# Mutations in a minibinder against a Streptomyces DUF7739 protein

The binder covered a surface of the Streptomyces DUF7739 domain-containing protein made up of a polar loop near the N-terminus, the helix following it, and a helical stretch from later in the chain.

Target sequence: MTTGIRISHSTGQTRSALTISNLGQQLAHVLPARDWRKIQHLFGGRFADIAHIPSREAGKIADILCKAAGDRRMPSEWADLARLFADAGHRAARSGQTWTWE

Starting minibinder, 81 residues: SPARIAKFVADSRGILDDARAYIADPGNPNAKSTLELDIRFLVKTNFGINISDEEMARLLAGDLMRDLRRMLPRLYRRMLQ

In silico complex, binder last:
């Protein structure tokens, strides 16, 4: 099996559990603790469980990802990835659809 | 510390998995991005090393599995020092 975790509403973006965990570590370094606590459950494991995020929460999570991506301390390649995820989360929110990581 | 060492070992295994996925589908930009990000993260976070785009390209274009299997144990030993 060569497939990674698929991010819904992203035009086919997939990333490994390791990449998602590493993104989480980057996010934790630049986000205020209260923002990180809201999203850290999505970044917690090597083989994270399938996530089903209600559309309203997807928008809030996407906003937090955008905040991190705009931080000057965020390396550009990780900021780009955070923006790709945020765009997907915003699409799910705008469409009223569940955002899934599977 | 034991936790940091355990994480390095787990991350090294994940990079080898990323490399196998990339080799299986080298035209897949998701597989390439996953591999590059994870290599850069590992060496930067543990050693402060910034791999240049040219160095990364050489690694990916060469005998990737052989080179990673040589590089990752060497970095592990450096971490123990």

The binder's second helix made most of the contacts, reaching from target loop residues Gly12 to Ser16 across to Gln26, Glu77 and Trp78. Its first helix met target Ser16 and Leu18.

All structures and effects below came from a structure prediction model, and real binding may differ. Each mutant was compared with the parent, meaning the best design at that point.

## p.Ser33Asp

Binder Ser33, in helix 2, only grazed target Arg15. The mutant was predicted to bind worse and was dropped. Asp33 also made only marginal contact with Arg15, suggesting that its charge was poorly placed for a salt bridge.

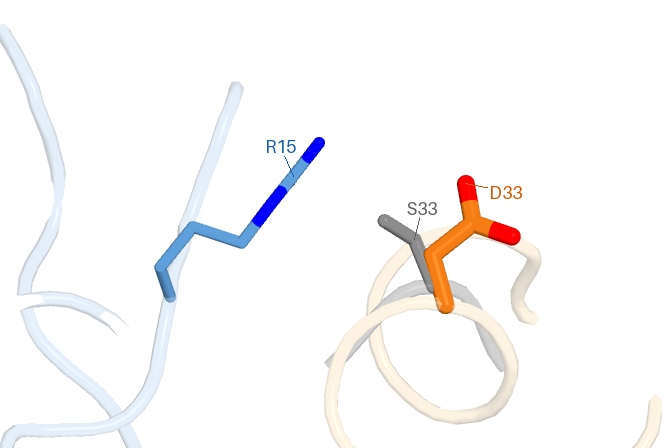
Binder p.Ser33Asp beside target Arg15, with the old side chain in gray, the new one in orange and the target in blue. In every panel, a dashed line is a polar contact in that particular model; the description keeps to bonds found in a majority of the models.

## p.Asp11Tyr

In helix 1, binder Asp11 rested against target Leu18. Predicted affinity decreased sharply with tyrosine, so the parent stayed. The mutant could not be placed reliably on the target, perhaps because the ring was too bulky.

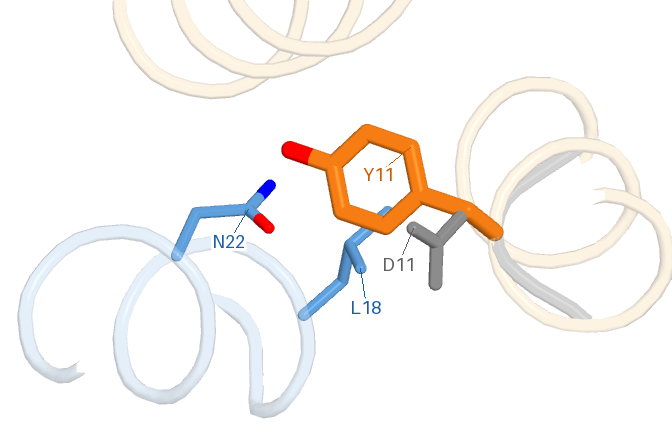
Binder p.Asp11Tyr, overlaid on the parent's pose, with target Leu18 and Asn22.

## p.Asp18Ala

Binder Asp18, also in helix 1, formed a hydrogen bond with target Ser16. Alanine was predicted to destabilize the complex greatly and was not kept. No dependable binding mode emerged, plausibly because a methyl group cannot replace that bond to the loop.

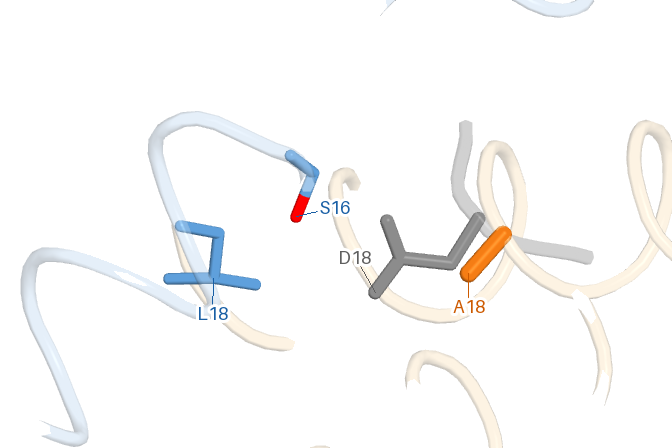
Binder p.Asp18Ala with target Ser16 and Leu18.

## p.Leu37Lys

Leu37 in binder helix 2 lay against target Glu77 and Trp78. The lysine mutant was expected to be a much weaker binder and was discarded. Its position on the target was uncertain. Losing hydrophobic contact with Trp78 probably outweighed any attraction to Glu77.

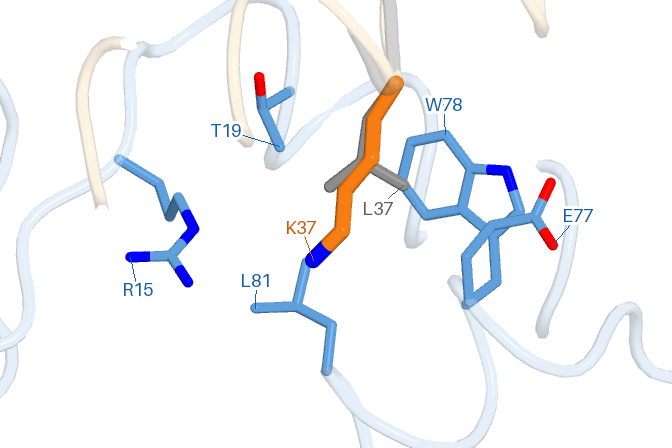
Binder p.Leu37Lys, overlaid on the parent's pose, with target Arg15, Thr19, Glu77, Trp78 and Leu81.

## p.Asp38Met

Binder Asp38, in helix 2, touched target Leu18 and Thr19 and hydrogen-bonded to Thr19 and Asn22. Methionine underperformed badly in silico and was rejected. The complex was poorly defined, as might follow from putting a nonpolar side chain against those polar groups.

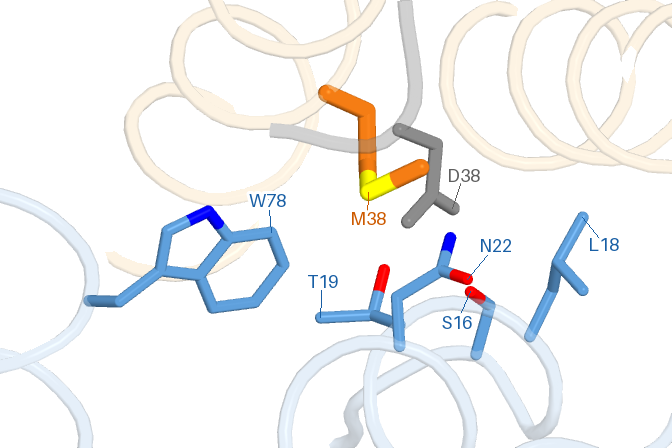
Binder p.Asp38Met with target Ser16, Leu18, Thr19, Asn22 and Trp78.

## p.Phe41Val

The ring of binder Phe41, in helix 2, nestled against target Asn22, Gln25, Gln26 and Trp78. With valine, the design was predicted to bind far worse, and the parent was retained. No convincing arrangement was found. The short, branched side chain probably could not span this patch.

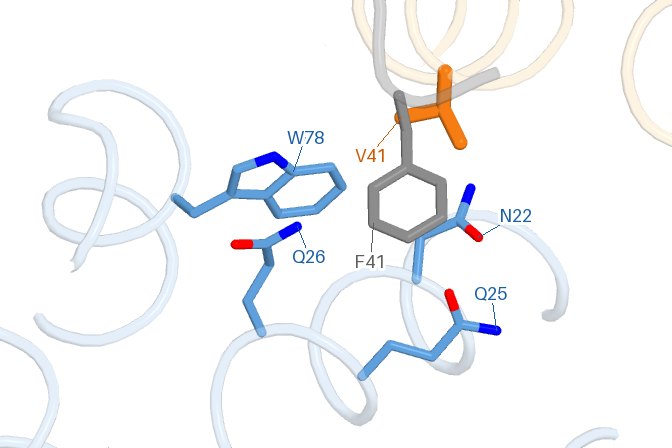
Binder p.Phe41Val with target Asn22, Gln25, Gln26 and Trp78.

## p.Phe41Ser

Serine next replaced binder Phe41, removing the ring from target Trp78 and its neighbors. Predicted affinity decreased steeply, and the mutation was dropped. The model found no reliable placement, likely because a small polar residue offered little packing surface.

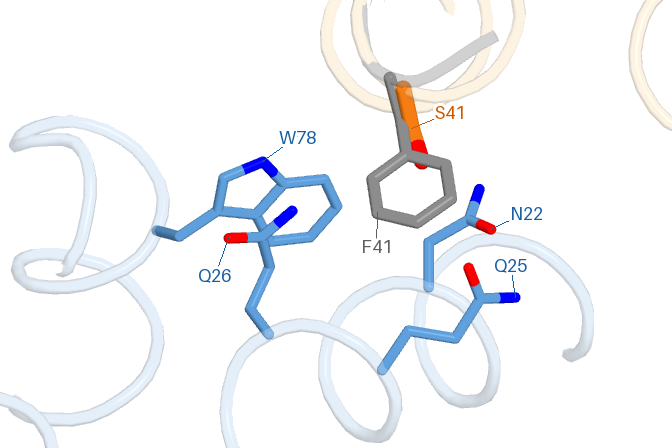
Binder p.Phe41Ser with target Asn22, Gln25, Gln26 and Trp78.

## p.Ser33His

Binder Ser33, at the fringe of target Arg15, was changed to histidine. This mutant underperformed in silico and was set aside. His33 did gain a hydrogen bond to Arg15, so the contacts did not explain the result.

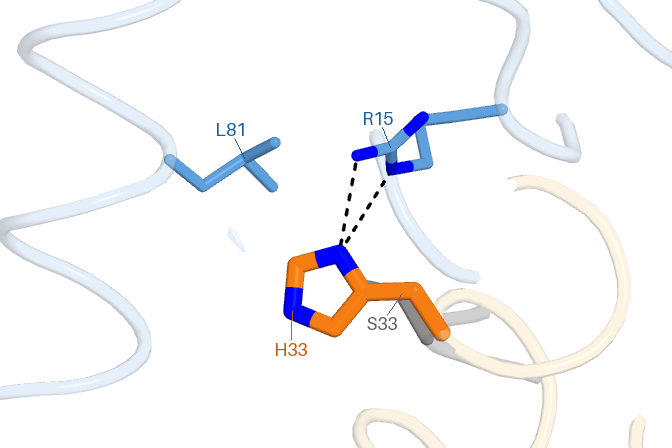
Binder p.Ser33His with target Arg15 and Leu81.

## p.Asp38Tyr

Tyrosine took the place of binder Asp38, the hydrogen-bond partner of target Thr19 and Asn22. The mutation was predicted to destabilize the complex severely and was not adopted. The binding geometry was unresolved. A large ring probably could not reproduce aspartate's close polar fit.

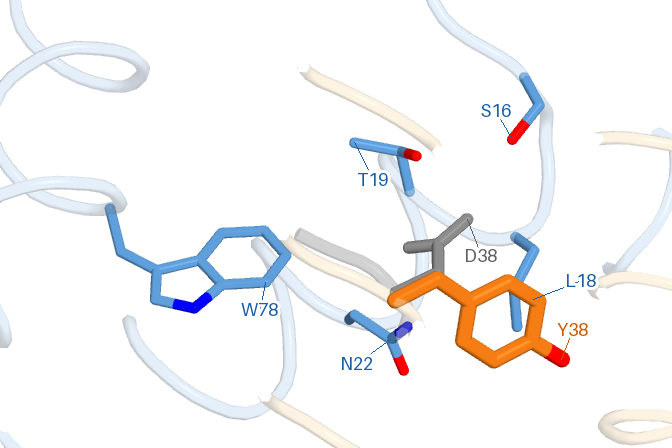
Binder p.Asp38Tyr, overlaid on the parent's pose, with target Ser16, Leu18, Thr19, Asn22 and Trp78.

## p.Asn30Leu

Early in helix 2, binder Asn30 touched target Gln13 and hydrogen-bonded to Arg15 and the Gly12 backbone. Leucine was expected to give a far weaker binder, so asparagine stayed. The mutant lacked a trustworthy pose. Leucine is similar in size but nonpolar, which suggested that the loop needed a hydrogen-bonding partner.

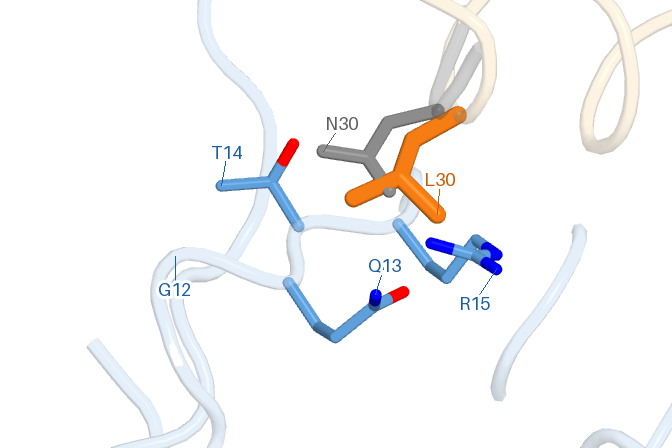
Binder p.Asn30Leu, overlaid on the parent's pose, with target Gly12, Gln13, Thr14 and Arg15.

## p.Asp11Pro

Binder Asp11, in contact with target Leu18, became proline. The mutant was predicted to bind much worse and was discarded. It could not be positioned with confidence. Proline lacks a backbone amide hydrogen and may have distorted helix 1, upsetting the local fit by a different route from tyrosine.

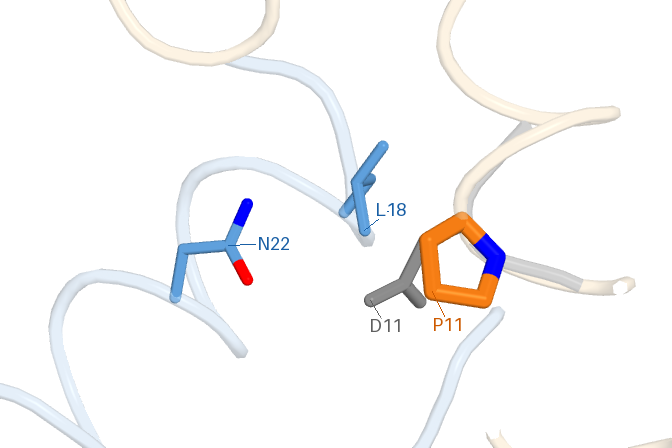
Binder p.Asp11Pro, overlaid on the parent's pose, with target Leu18 and Asn22.

## p.Phe41Leu

Leucine replaced binder Phe41 against target Asn22, Gln25, Gln26 and Trp78. Predicted affinity decreased, though less than with valine or serine, and phenylalanine was kept.

Leu41 still reached Asn22 and Trp78 but neither glutamine. Elsewhere, binder Asn30 gained a hydrogen bond to target Gln13 and contact with Arg15, while binder Thr34 lost contact with target Ser16. Leucine seemed to supply only part of the broad coverage that the ring gave.

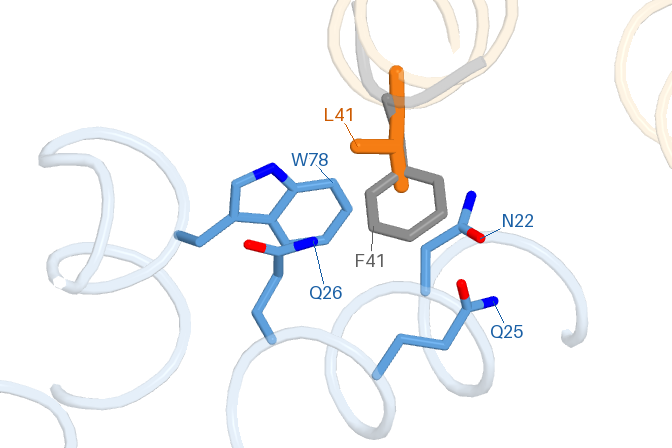
Binder p.Phe41Leu with target Asn22, Gln25, Gln26 and Trp78.

## p.Asp38Ser

Binder Asp38, which bonded to target Thr19 and Asn22, was shortened to serine. In silico, the mutant underperformed by a wide margin, leaving the parent in place. No well-defined complex formed in the model. The hydroxyl may have lacked the reach or strength of the carboxylate's hydrogen bonds.

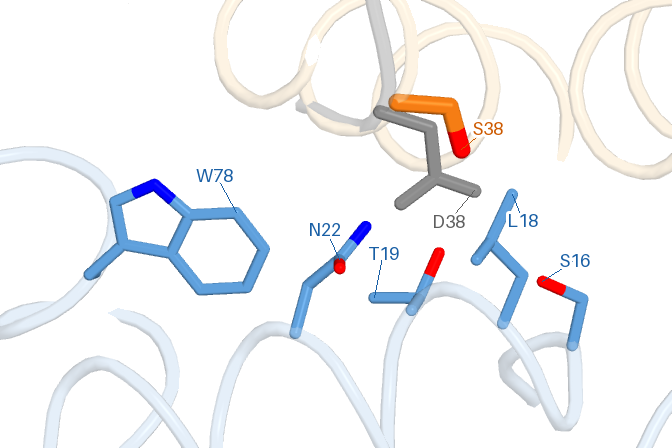
Binder p.Asp38Ser, overlaid on the parent's pose, with target Ser16, Leu18, Thr19, Asn22 and Trp78.

## p.Asp38Asn

Binder Asp38, facing target Leu18, Thr19 and Asn22, was exchanged for its neutral amide. The design was predicted to bind far worse and was not carried forward. Its placement was unreliable. Since the shape hardly changed, this parent probably depended on the carboxylate's charge or its strength as a hydrogen-bond acceptor.

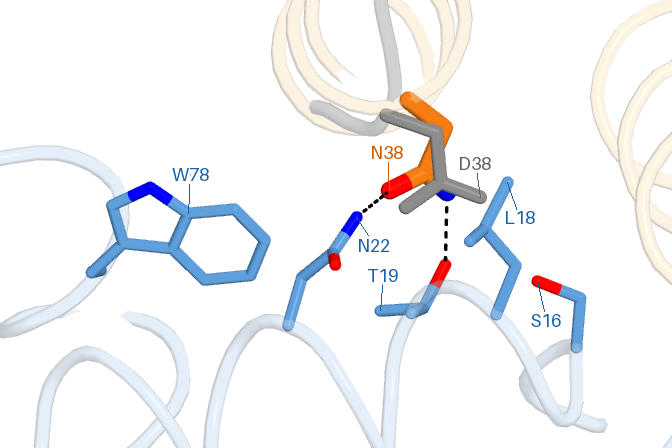
Binder p.Asp38Asn with target Ser16, Leu18, Thr19, Asn22 and Trp78.

## p.Asp38Lys

Lysine reversed the charge of binder Asp38 next to target Thr19 and Asn22. A large decrease in predicted affinity followed, and the mutant was rejected. The model gave no credible pose. Lysine is long and its charged amine cannot accept hydrogen bonds, which likely made it a poor match.

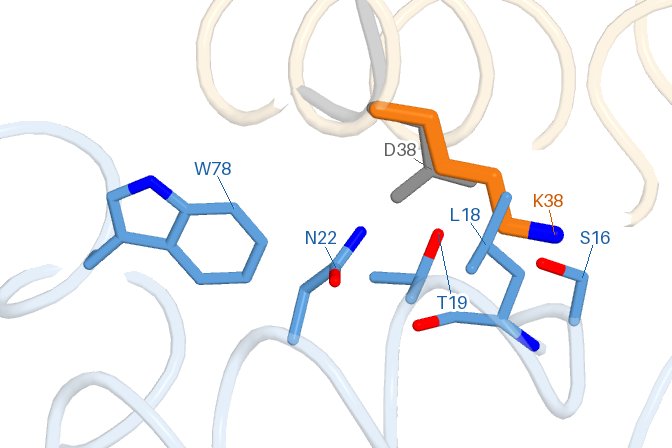
Binder p.Asp38Lys, overlaid on the parent's pose, with target Ser16, Leu18, Thr19, Asn22 and Trp78.

## p.Glu36Arg

Glu36 in binder helix 2 had no consistent contact with the target. The arginine mutant was predicted to bind better and became the parent.

Arg36 formed a salt bridge with target Glu77, and the binder's existing Arg40 now did so too. Binder Asn30 gained packing against target Arg15, while binder Thr34 no longer rested on target Ser16. The reversal probably turned repulsion from Glu77 into attraction, and it may also have freed Arg40 from pairing with Glu36 one turn away.

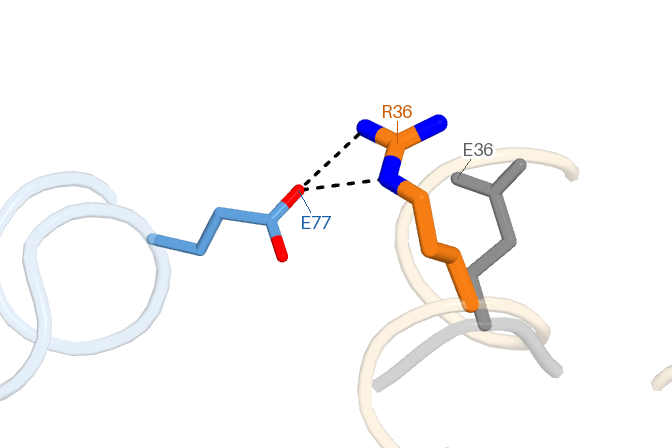
Binder p.Glu36Arg with target Glu77.

## p.Thr34Asp

In the new parent, Thr34 of binder helix 2 hydrogen-bonded to target Arg15. Aspartate was predicted to stabilize the complex greatly, and this mutant, which retained Arg36, became the parent.

Asp34 made a salt bridge with target Arg15, hydrogen-bonded to the Ser16 backbone and sat against Ser16 and Thr19. Hydrogen bonds from binder Ser33 to target Arg15 and from binder Asp38 to target Ser16 were lost. Engaging both the loop's positive charge and its backbone apparently more than repaid those losses.

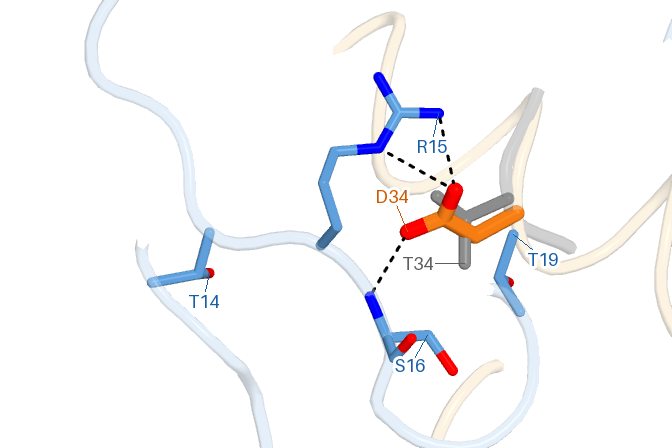
Binder p.Thr34Asp with target Thr14, Arg15, Ser16 and Thr19.

## p.Asp38Asn, revisited

In the parent carrying Asp34 and Arg36, binder Asp38 touched target Leu18 and Thr19 and hydrogen-bonded to Asn22 and to the side chain and backbone of Thr19. With asparagine, predicted affinity was essentially unchanged, and the parent was kept.

Asn38 preserved the Leu18 contact and the side-chain hydrogen bonds, but lost the packing and backbone bond with Thr19. Binder Asn30 switched its hydrogen bond from target Arg15 to the Gly12 backbone, binder Ser33 bonded to Arg15 again, and binder Asp34 lost contact with target Thr19. The interactions added since the earlier asparagine mutant may have made the interface less dependent on a charge at position 38.

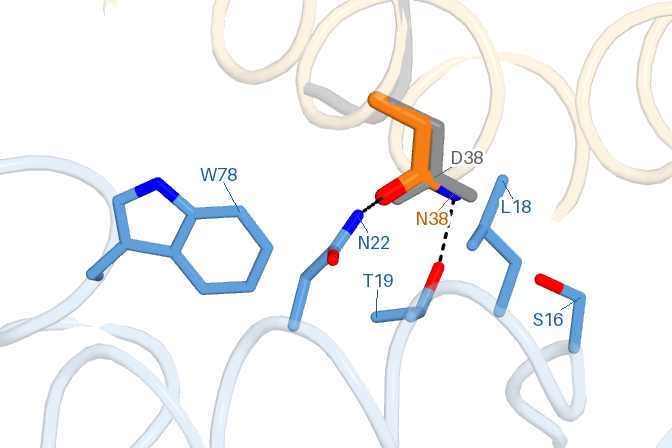
Binder p.Asp38Asn with target Ser16, Leu18, Thr19, Asn22 and Trp78.

## Final design

The best design combined p.Thr34Asp and p.Glu36Arg. It was expected to be a far stronger binder than the starting design, and its interface was predicted with confidence. That interface also included a salt bridge between binder Asp17 and target Arg46.

Final sequence: SPARIAKFVADSRGILDDARAYIADPGNPNAKSDLRLDIRFLVKTNFGINISDEEMARLLAGDLMRDLRRMLPRLYRRMLQ

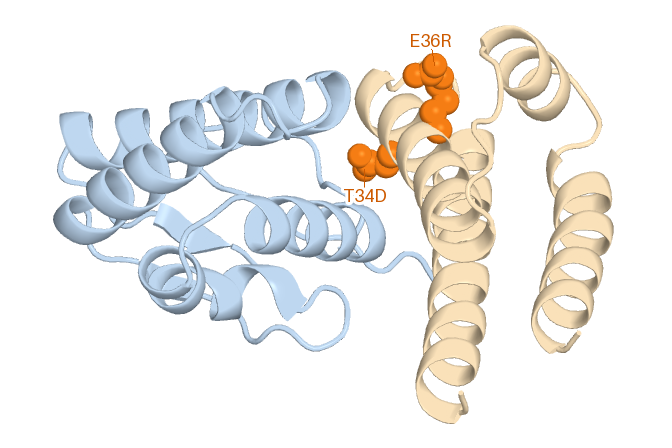
The final complex, with the target in pale blue, the binder in pale orange and the side chains from p.Thr34Asp and p.Glu36Arg as orange spheres.

## What the target wanted from a binder

The predictions favored a second helix matched to each part of the site. Facing the target loop around Arg15 and Ser16, they favored polar Asn30 and acidic Asp34. Against target Thr19 and Asn22, they favored a compact hydrogen-bond acceptor at binder position 38, with aspartate the safest choice and asparagine tolerated only once Asp34 and Arg36 were present. Around target Trp78, they favored the binder's hydrophobic Leu37 and aromatic Phe41, with basic Arg36 and Arg40 pairing with target Glu77. In binder helix 1, Asp11 and Asp18 were preferred to the replacements tried.

The predictions argued against smaller side chains at binder position 41, lysine at 37, nonpolar replacements at 18 and 30, tyrosine or proline at 11, and long, bulky or very short residues at 38. They also disfavored aspartate and histidine at 33. An acid near target Arg15 was predicted to help at position 34 and to hurt one residue earlier, so a complementary charge appeared to pay off only where it could reach its partner.